The target is the outer membrane lipoprotein Blc from Rhodobacterales.

Target sequence: MIFRTLAATALFALATAPAALADKYRDRDVPIAAVESLDVERYLGLWYEIARFPNWFEKGCAGVTAEYALREDGQISVVNTCRDGGLDGEVKQSEGVARVEAPGELSVTFVPWLPLPFVRGDYWVLDVTEGYDVAVVGNPKGSTGWILARTPQISDAQLAAAKSVLAGAGYDTSKLFYPQQPGN

Starting minibinder sequence: PEFLKGLSRAEKEERLDMLRQILKVFQHIYDQEEIDVKDFSWDVLSFFDIYIIADSPDDFDISNPEQREKLAETMERLRELIAEAEAALAQ

Predicted complex (target, then binder):
Amino acid sequence: MIFRTLAATALFALATAPAALADKYRDRDVPIAAVESLDVERYLGLWYEIARFPNWFEKGCAGVTAEYALREDGQISVVNTCRDGGLDGEVKQSEGVARVEAPGELSVTFVPWLPLPFVRGDYWVLDVTEGYDVAVVGNPKGSTGWILARTPQISDAQLAAAKSVLAGAGYDTSKLFYPQQPGN
Amino acid sequence: PEFLKGLSRAEKEERLDMLRQILKVFQHIYDQEEIDVKDFSWDVLSFFDIYIIADSPDDFDISNPEQREKLAETMERLRELIAEAEAALAQ
């Protein structure tokens, strides 16, 4: 059996498998669905990452934010920002483009200029609160997921509700990582 | 080439570097070799979290000839893009 370690937190395991095997965070036999409607204009702007399932691109990141804006071509610009190693760390930034495929179902690429097939990933809004102040994001393959908020902290009740959404979509919420944010 | 059109020399060099990094990650996946995420830019790592030749890198199965062939074809296309970028920057 070959084990691959992809997440930064798993690098200490000295795994014999290549890092190309991402952890699967959801049971794919459990149904997953995006929200039936999403007001894209209300979804734009700045979001703080409250929690993530570990992934390659956020390894060691603190103060993580995502900012969404409408482009002239009707697509959505995506600007992800983090501080490497802590809130005092070097700023890293990644720019991408999202396209709405269906209500609550987006696709994202960080190399929109690359002429290769299959370079887009799923970004499904699984839930967003009535005030558009907390959002839960996942994907059908269960390789990524986030809890996002307009503020760098949320209440225990808000967090519990967001985690319940992920669990209802088959995610193992015990594997969530909570990055440092301003005011923690 | 179209993916370099309208860019400064510095921007073209950045895209060439990104293509080289992407190919290196694909080569590690193909060879089932471990990667050190510190060796790669955040944009390249973000690309691989959305890579869909299999449902995810952890669904990639080197014993699946269709997946292996698709990855090899993608890597060959990357080599072609790299060569095009190198030729453009040699001007």

Every structure and every effect on binding described here is a computational prediction, not a measurement.

## Step 1: L78→W

The main predicted effect of L78→W is a much weaker interaction with the target. In binder helix 3, L78 rests against target L116. Tryptophan reaches target L114 as well, but the binder shifts and its D49 loses a hydrogen bond to the backbone of target W56. The larger ring may fit only by displacing the rest of the interface. The starting design remains the baseline.

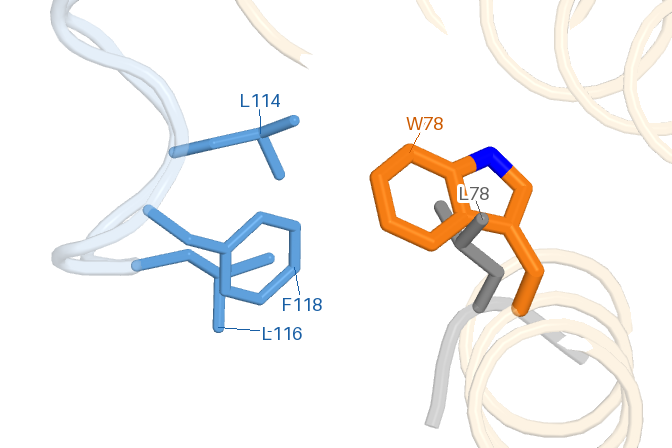
L78→W near target L114, L116 and F118, with the old side chain gray, the new one orange and target residues blue. Throughout, dashed lines are the polar contacts of just the one model drawn; the text goes by what most predictions agree on, which may be fewer bonds.

## Step 2: M18→W

Benchmarked against the baseline, the M18→W variant ranks lower for predicted binding. This helix 1 position exchanges its contact with target W113 for one with V111. The binder moves, gaining contacts with target L114 and F118, while its V25 leaves target W56 and its W42 leaves target N80 and Q93. A rigid indole seems harder to accommodate than flexible methionine, and the mutation is dropped.

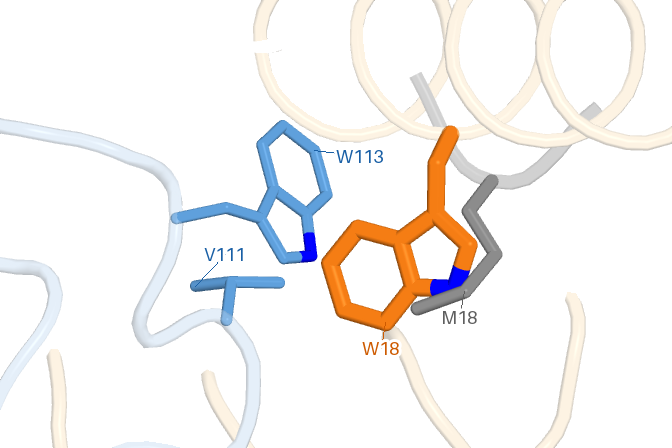
M18→W beside target V111 and W113.

## Step 3: I50→V

If we introduce I50→V, we expect about the same binding. I50, in binder helix 2, lies against target F110 and G121, whereas the shorter valine only grazes G121. Losing this packing costs little, which suggests that the position is not a principal anchor. The baseline keeps isoleucine.

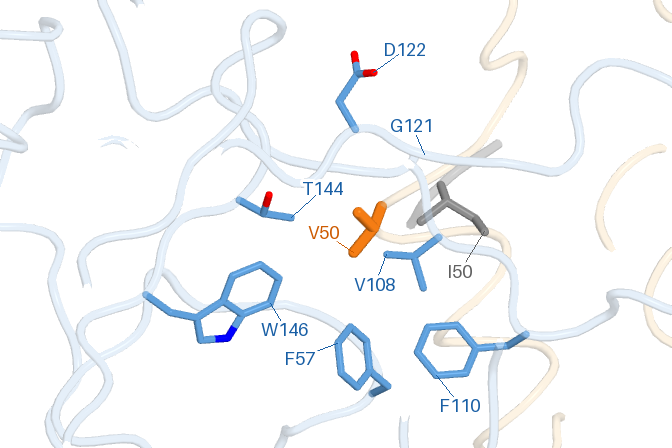
I50→V among target residues including F57, F110 and G121.

## Step 4: I50→H

With I50→H, binding to the target holds steady, per the model. Histidine preserves the contacts with target F110 and G121, and binder F3 gains one with target P115. The site apparently accepts a polar ring about as readily as a branched hydrocarbon. The mutation is not carried forward.

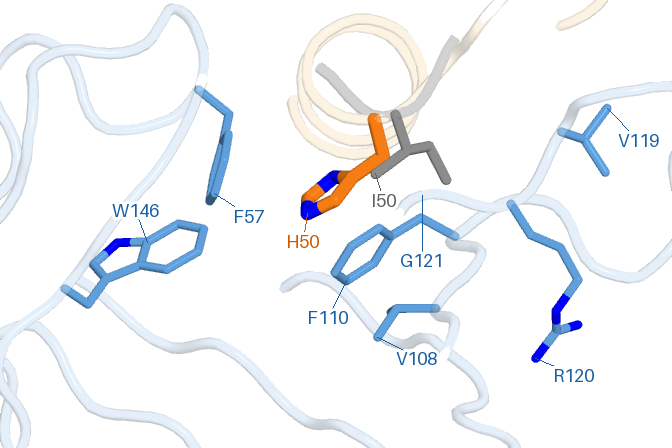
I50→H with target F110, V119, R120 and G121 nearby.

## Step 5: V37→Y

Computationally, the binder carrying V37→Y binds comparably to the baseline. Valine and tyrosine both meet target W56 from the loop before binder helix 2. Elsewhere, binder D43 gains a hydrogen bond to the backbone of target E95. Together, the added ring and bond bring no evident advantage, and valine stays.

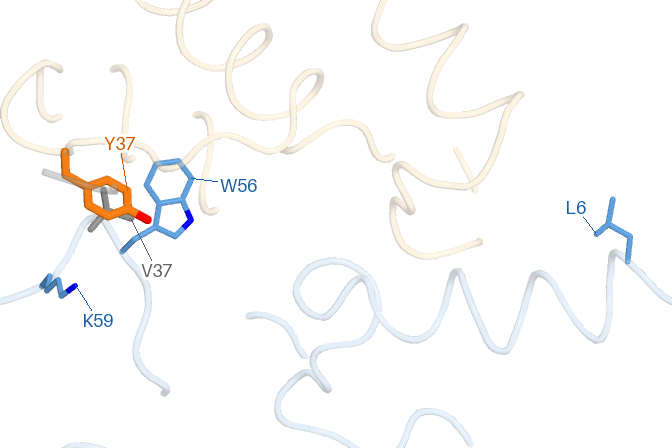
V37→Y near target L6, W56 and K59.

## Step 6: F3→K

Once F3→K is introduced, the modelled interaction weakens sharply. F3, in the binder's N-terminal loop, leans on target W113, but lysine finds no stable partner. Binder W42 also loses contact with target N80. A flexible, charged side chain is probably a poor substitute for a phenyl ring in covering the largely nonpolar indole of target W113. Phenylalanine is retained.

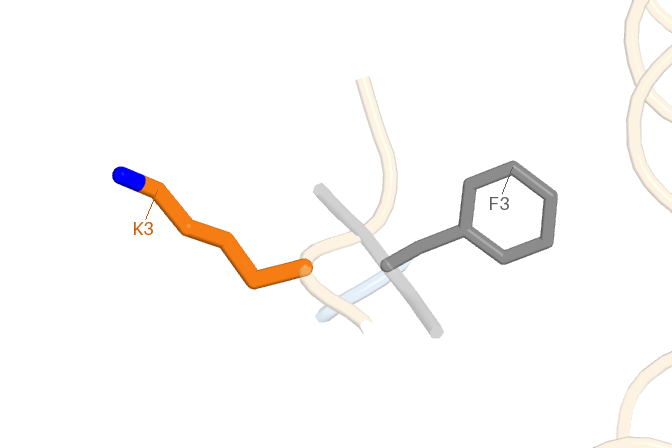
F3→K with the old binder laid onto the new pose and no target residue close enough to draw.

## Step 7: F60→W

In the prediction, F60→W leaves the strength of the interaction essentially alone. This binder loop residue only brushes target L21 as phenylalanine and has no lasting target contact as tryptophan. The binder repositions and its I50 parts from target G121, a contact already much reduced without penalty in step 3. Position 60 appears peripheral, and the baseline is unchanged.

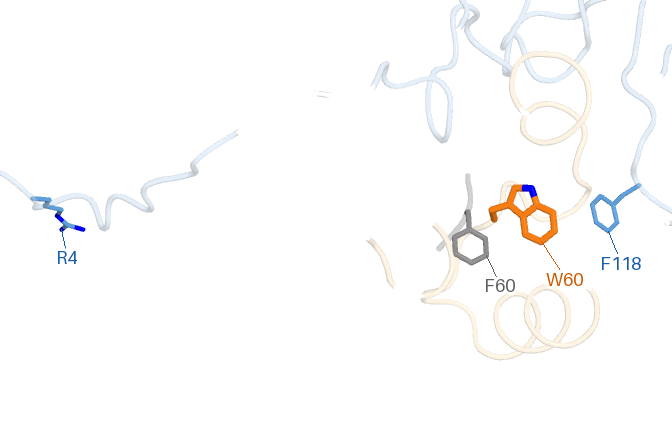
F60→W with target R4 and F118.

## Step 8: D43→Q

Compared with the baseline, the D43→Q variant ranks higher for predicted binding. In binder helix 2, D43 hydrogen-bonds to target S94. Glutamine instead lies against S94 and bonds to the backbone of target E95 and F110. Its longer, neutral side chain can both donate and accept hydrogen bonds, which plausibly suits these main-chain groups.

The pose also adjusts, and the backbone of binder S56 gains a hydrogen bond to target K141. Binder S46 and I50 lose contact with target F57 and G121, respectively, and binder D49 loses its bond to the target W56 backbone. D43→Q enters the baseline.

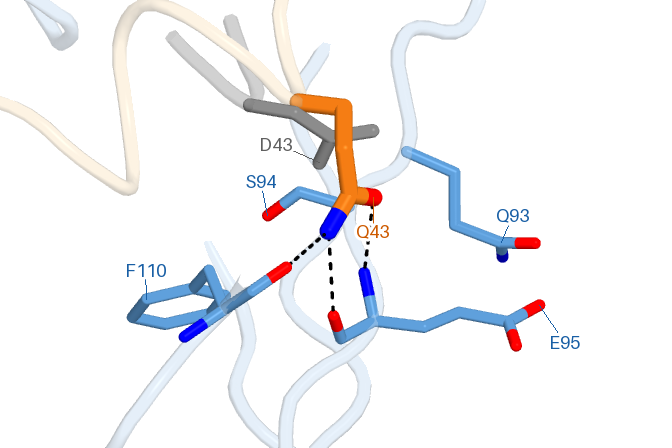
D43→Q beside target Q93, S94, E95 and F110.

## Step 9: D58→E

If D58→E is added, the expected result is steady binding. Although the pose shifts, this binder loop residue hydrogen-bonds to target K141 through its backbone both before and after. Lengthening the side chain while keeping its charge would have little bearing on such a bond. Aspartate remains.

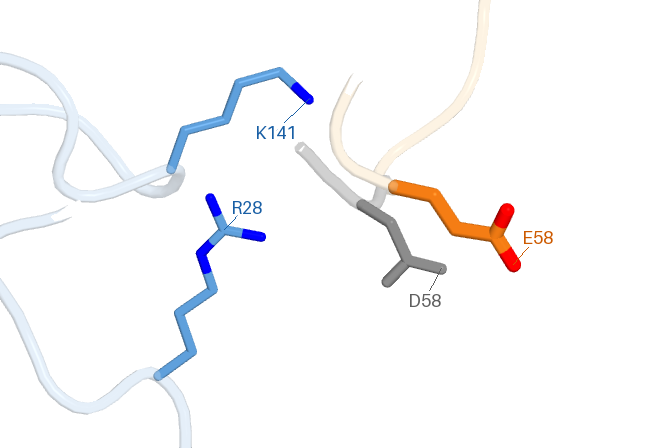
D58→E near target R28 and K141.

## Step 10: F48→V

With F48→V, binding to the target rises, according to the model. Both side chains touch target W56 from binder helix 2, but with valine the binder settles differently. The backbone of its L45 hydrogen-bonds to target W56, and its M18 and Q43 gain packing against target V111 and F110, respectively. Binder S46 loses a hydrogen bond to target S94. The smaller residue may let the helix seat more comfortably around target W56. F48→V joins D43→Q in the baseline.

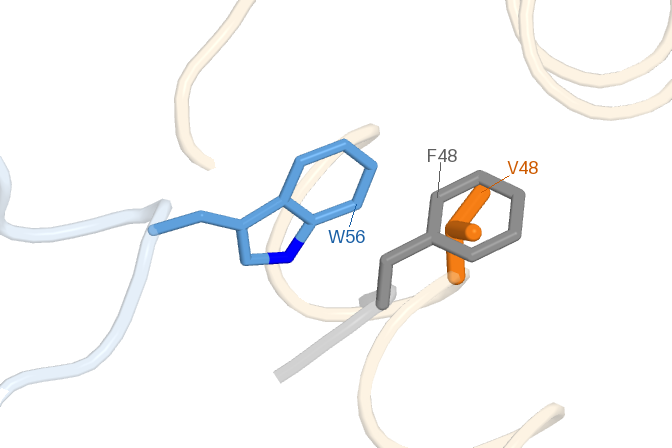
F48→V against target W56.

## Step 11: W42→R + L81→M

Computationally, the binder carrying W42→R + L81→M binds less favorably than the baseline. W42, in binder helix 2, fills a broad site that includes target F57, C61, N80 to C82 and K92 to S94. Arginine gives up that packing, keeps the hydrogen bond to the target F57 backbone, and adds a bond to the target K59 backbone and a salt bridge with target D84.

In binder helix 3, residue 81 moves from target P115 to L114 and L116. The pose changes, taking binder V25 and I35 off target W56. The new polar contacts may not repay the lost packing, but neither mutation is tested alone. Both are discarded.

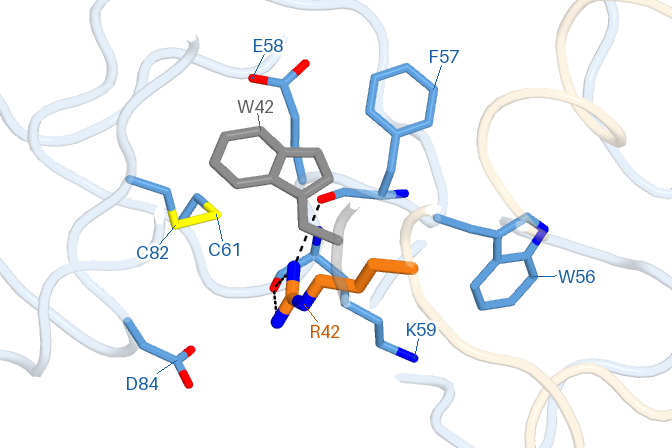
W42→R among target residues including F57, K59, C82 and D84.

## Step 12: D49→H

Once D49→H is introduced, the predicted interaction persists at similar strength. D49 in binder helix 2 touches target W56 and F57, while histidine touches F57 and T144. Binder S46 regains its hydrogen bond to target S94, but among other losses, binder L45 no longer bonds to target W56. These exchanges seem to balance, and the baseline keeps aspartate.

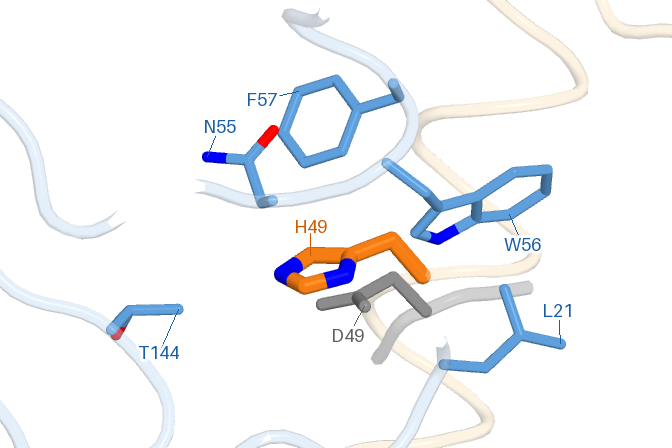
D49→H with target W56, F57 and T144 among its neighbors.

## Step 13: W42→T + Y51→F

The computed consequence of W42→T + Y51→F is a weaker interaction with the target. Both mutations lie in binder helix 2. Threonine replaces the extensive packing of tryptophan with a contact to target K92 and a hydrogen bond to the target Q93 backbone. Binder Y51 skims target P117 to V119, whereas phenylalanine holds no steady contact. Binder I29 and Q43 also lose packing against target L21 and F110, respectively. Threonine may be too small for its site, although the mutations' effects cannot be separated. Neither is kept.

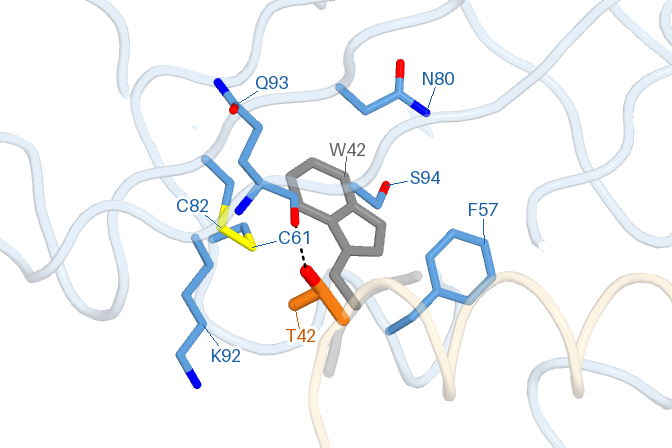
W42→T facing target residues including C82, K92 and Q93.

## Step 14: W42→H

Set against the baseline, the W42→H variant ranks about equally for predicted binding. Of the tryptophan's partners, histidine retains only target K92 and Q93. As in step 12, binder S46 gains a hydrogen bond to target S94 while binder L45 loses its bond to target W56.

The full tryptophan footprint therefore appears dispensable, so lost packing at position 42 does not by itself explain steps 11 and 13. A flat aromatic ring may suffice here, or the accompanying mutations may have caused those declines. Tryptophan stays in the baseline.

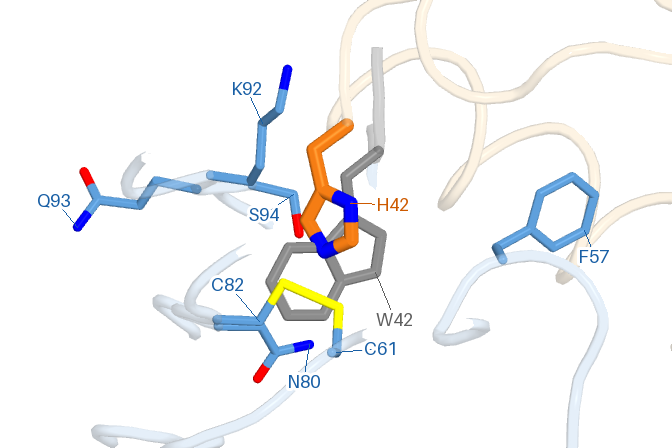
W42→H with target F57, C82, K92 and Q93 among the surrounding residues.

## Step 15: L19→F

If we introduce L19→F, we see looser binding in the model. L19 in binder helix 1 contacts target W113, and phenylalanine extends this to L114. Binder D49 also gains a hydrogen bond to target W56, but binder F3 loses its hold on target W113. The new ring may crowd out F3, consistent with the cost of losing that contact in step 6. Leucine is retained.

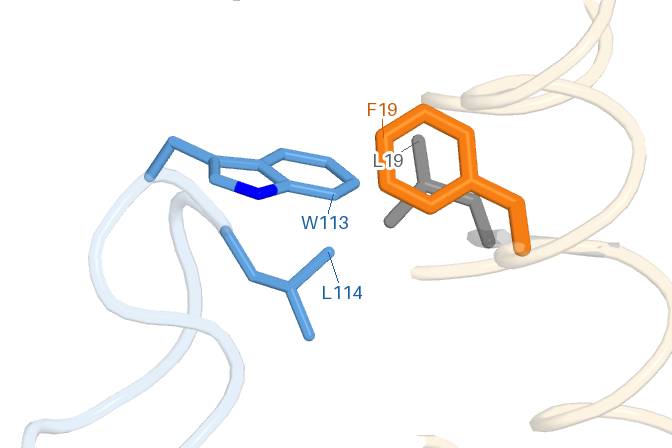
L19→F beside target W113 and L114.

## Step 16: S46→N + D49→H

With S46→N + D49→H, modelled binding holds roughly level. In binder helix 2, S46 touches target F110, and asparagine additionally reaches F57 and S94. Binder residue 49 keeps target F57 but loses W56. Elsewhere, binder I52 gains contact with target W56 as binder V25 loses it, and binder Q43 loses packing against target S94 and F110. Asparagine thus seems to take over surface that its neighbor already covered. The pair is not adopted.

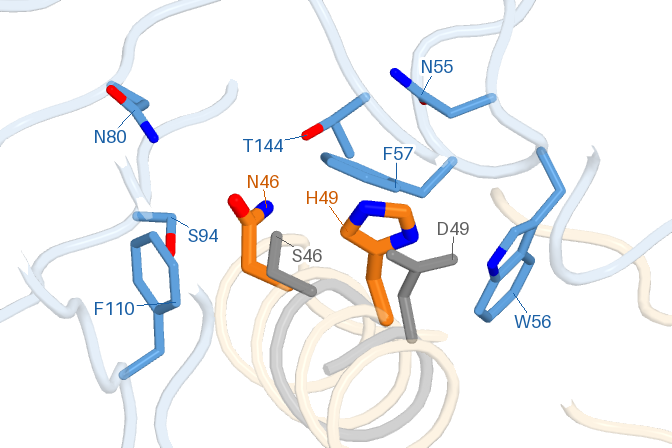
S46→N + D49→H near target residues including W56, F57, S94 and F110.

## Step 17: M18→T + D55→S

Computationally, the binder carrying M18→T + D55→S binds more favorably than the baseline. In binder helix 1, threonine keeps methionine's contact with target W113 and gives up V111. In binder helix 2, D55 has no stable partner, whereas serine meets target F118.

Binder V37 gains contact with target F57, and binder S46 and D49 form hydrogen bonds to target S94 and W56, respectively. Binder V25 and Q43 lose some packing, and binder W42 loses its bond to the target F57 backbone. Less bulk at position 18 or removal of a charge beside target F118 could each help, but neither mutation is isolated. Both are carried forward.

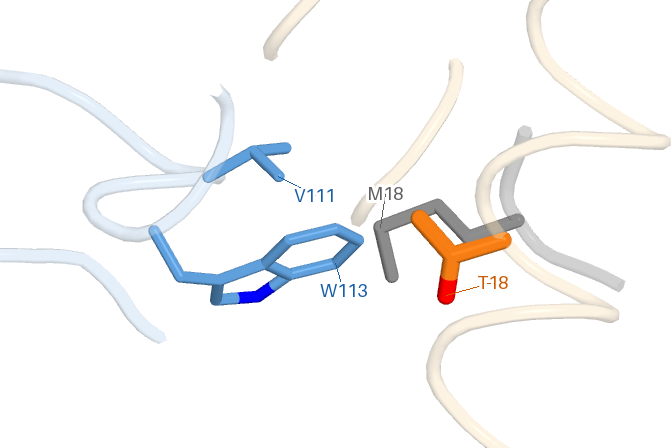
M18→T next to target V111 and W113.

## Final design and target preferences

The best design overall carries M18→T + D43→Q + F48→V + D55→S. It ranks far above the start for predicted binding, and its interface is modelled with confidence.

Final sequence: PEFLKGLSRAEKEERLDTLRQILKVFQHIYDQEEIDVKDFSWQVLSFVDIYIIASSPDDFDISNPEQREKLAETMERLRELIAEAEAALAQ

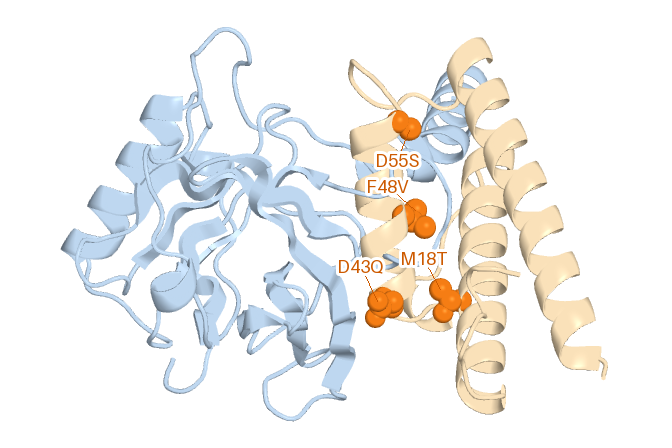
The whole final complex, with the target pale blue, the binder pale orange and side chains that differ from the start shown as orange spheres.

The predictions favor a binder that covers the target's hydrophobic loop from F110 to V119 with well-fitted side chains. Binder F3, R15, T18 and L19 gather around target W113, with phenylalanine preferred to lysine at 3 and leucine to phenylalanine at 19. Binder F47 and I50 meet the same loop from helix 2, as do R77, L78 and L81 from helix 3. Small, neutral residues at binder positions 18 and 55 are favored as a pair.

Helix 2 also spans target W56, F57 and the K92 to E95 strand. Here the predictions favor glutamine at binder position 43 to reach the target backbone, a compact hydrophobic residue at 48, and either tryptophan or histidine at 42. Binder positions 37, 46, 49, 50, 58 and 60 tolerate the substitutions tested without clear benefit.

The predictions disfavor removing the aromatic ring at binder position 3 or adding a bulky one at 18, 19 or 78, where new local contacts come with losses elsewhere. Arginine and threonine at 42 also warrant caution, although the evidence against them comes only from paired mutations.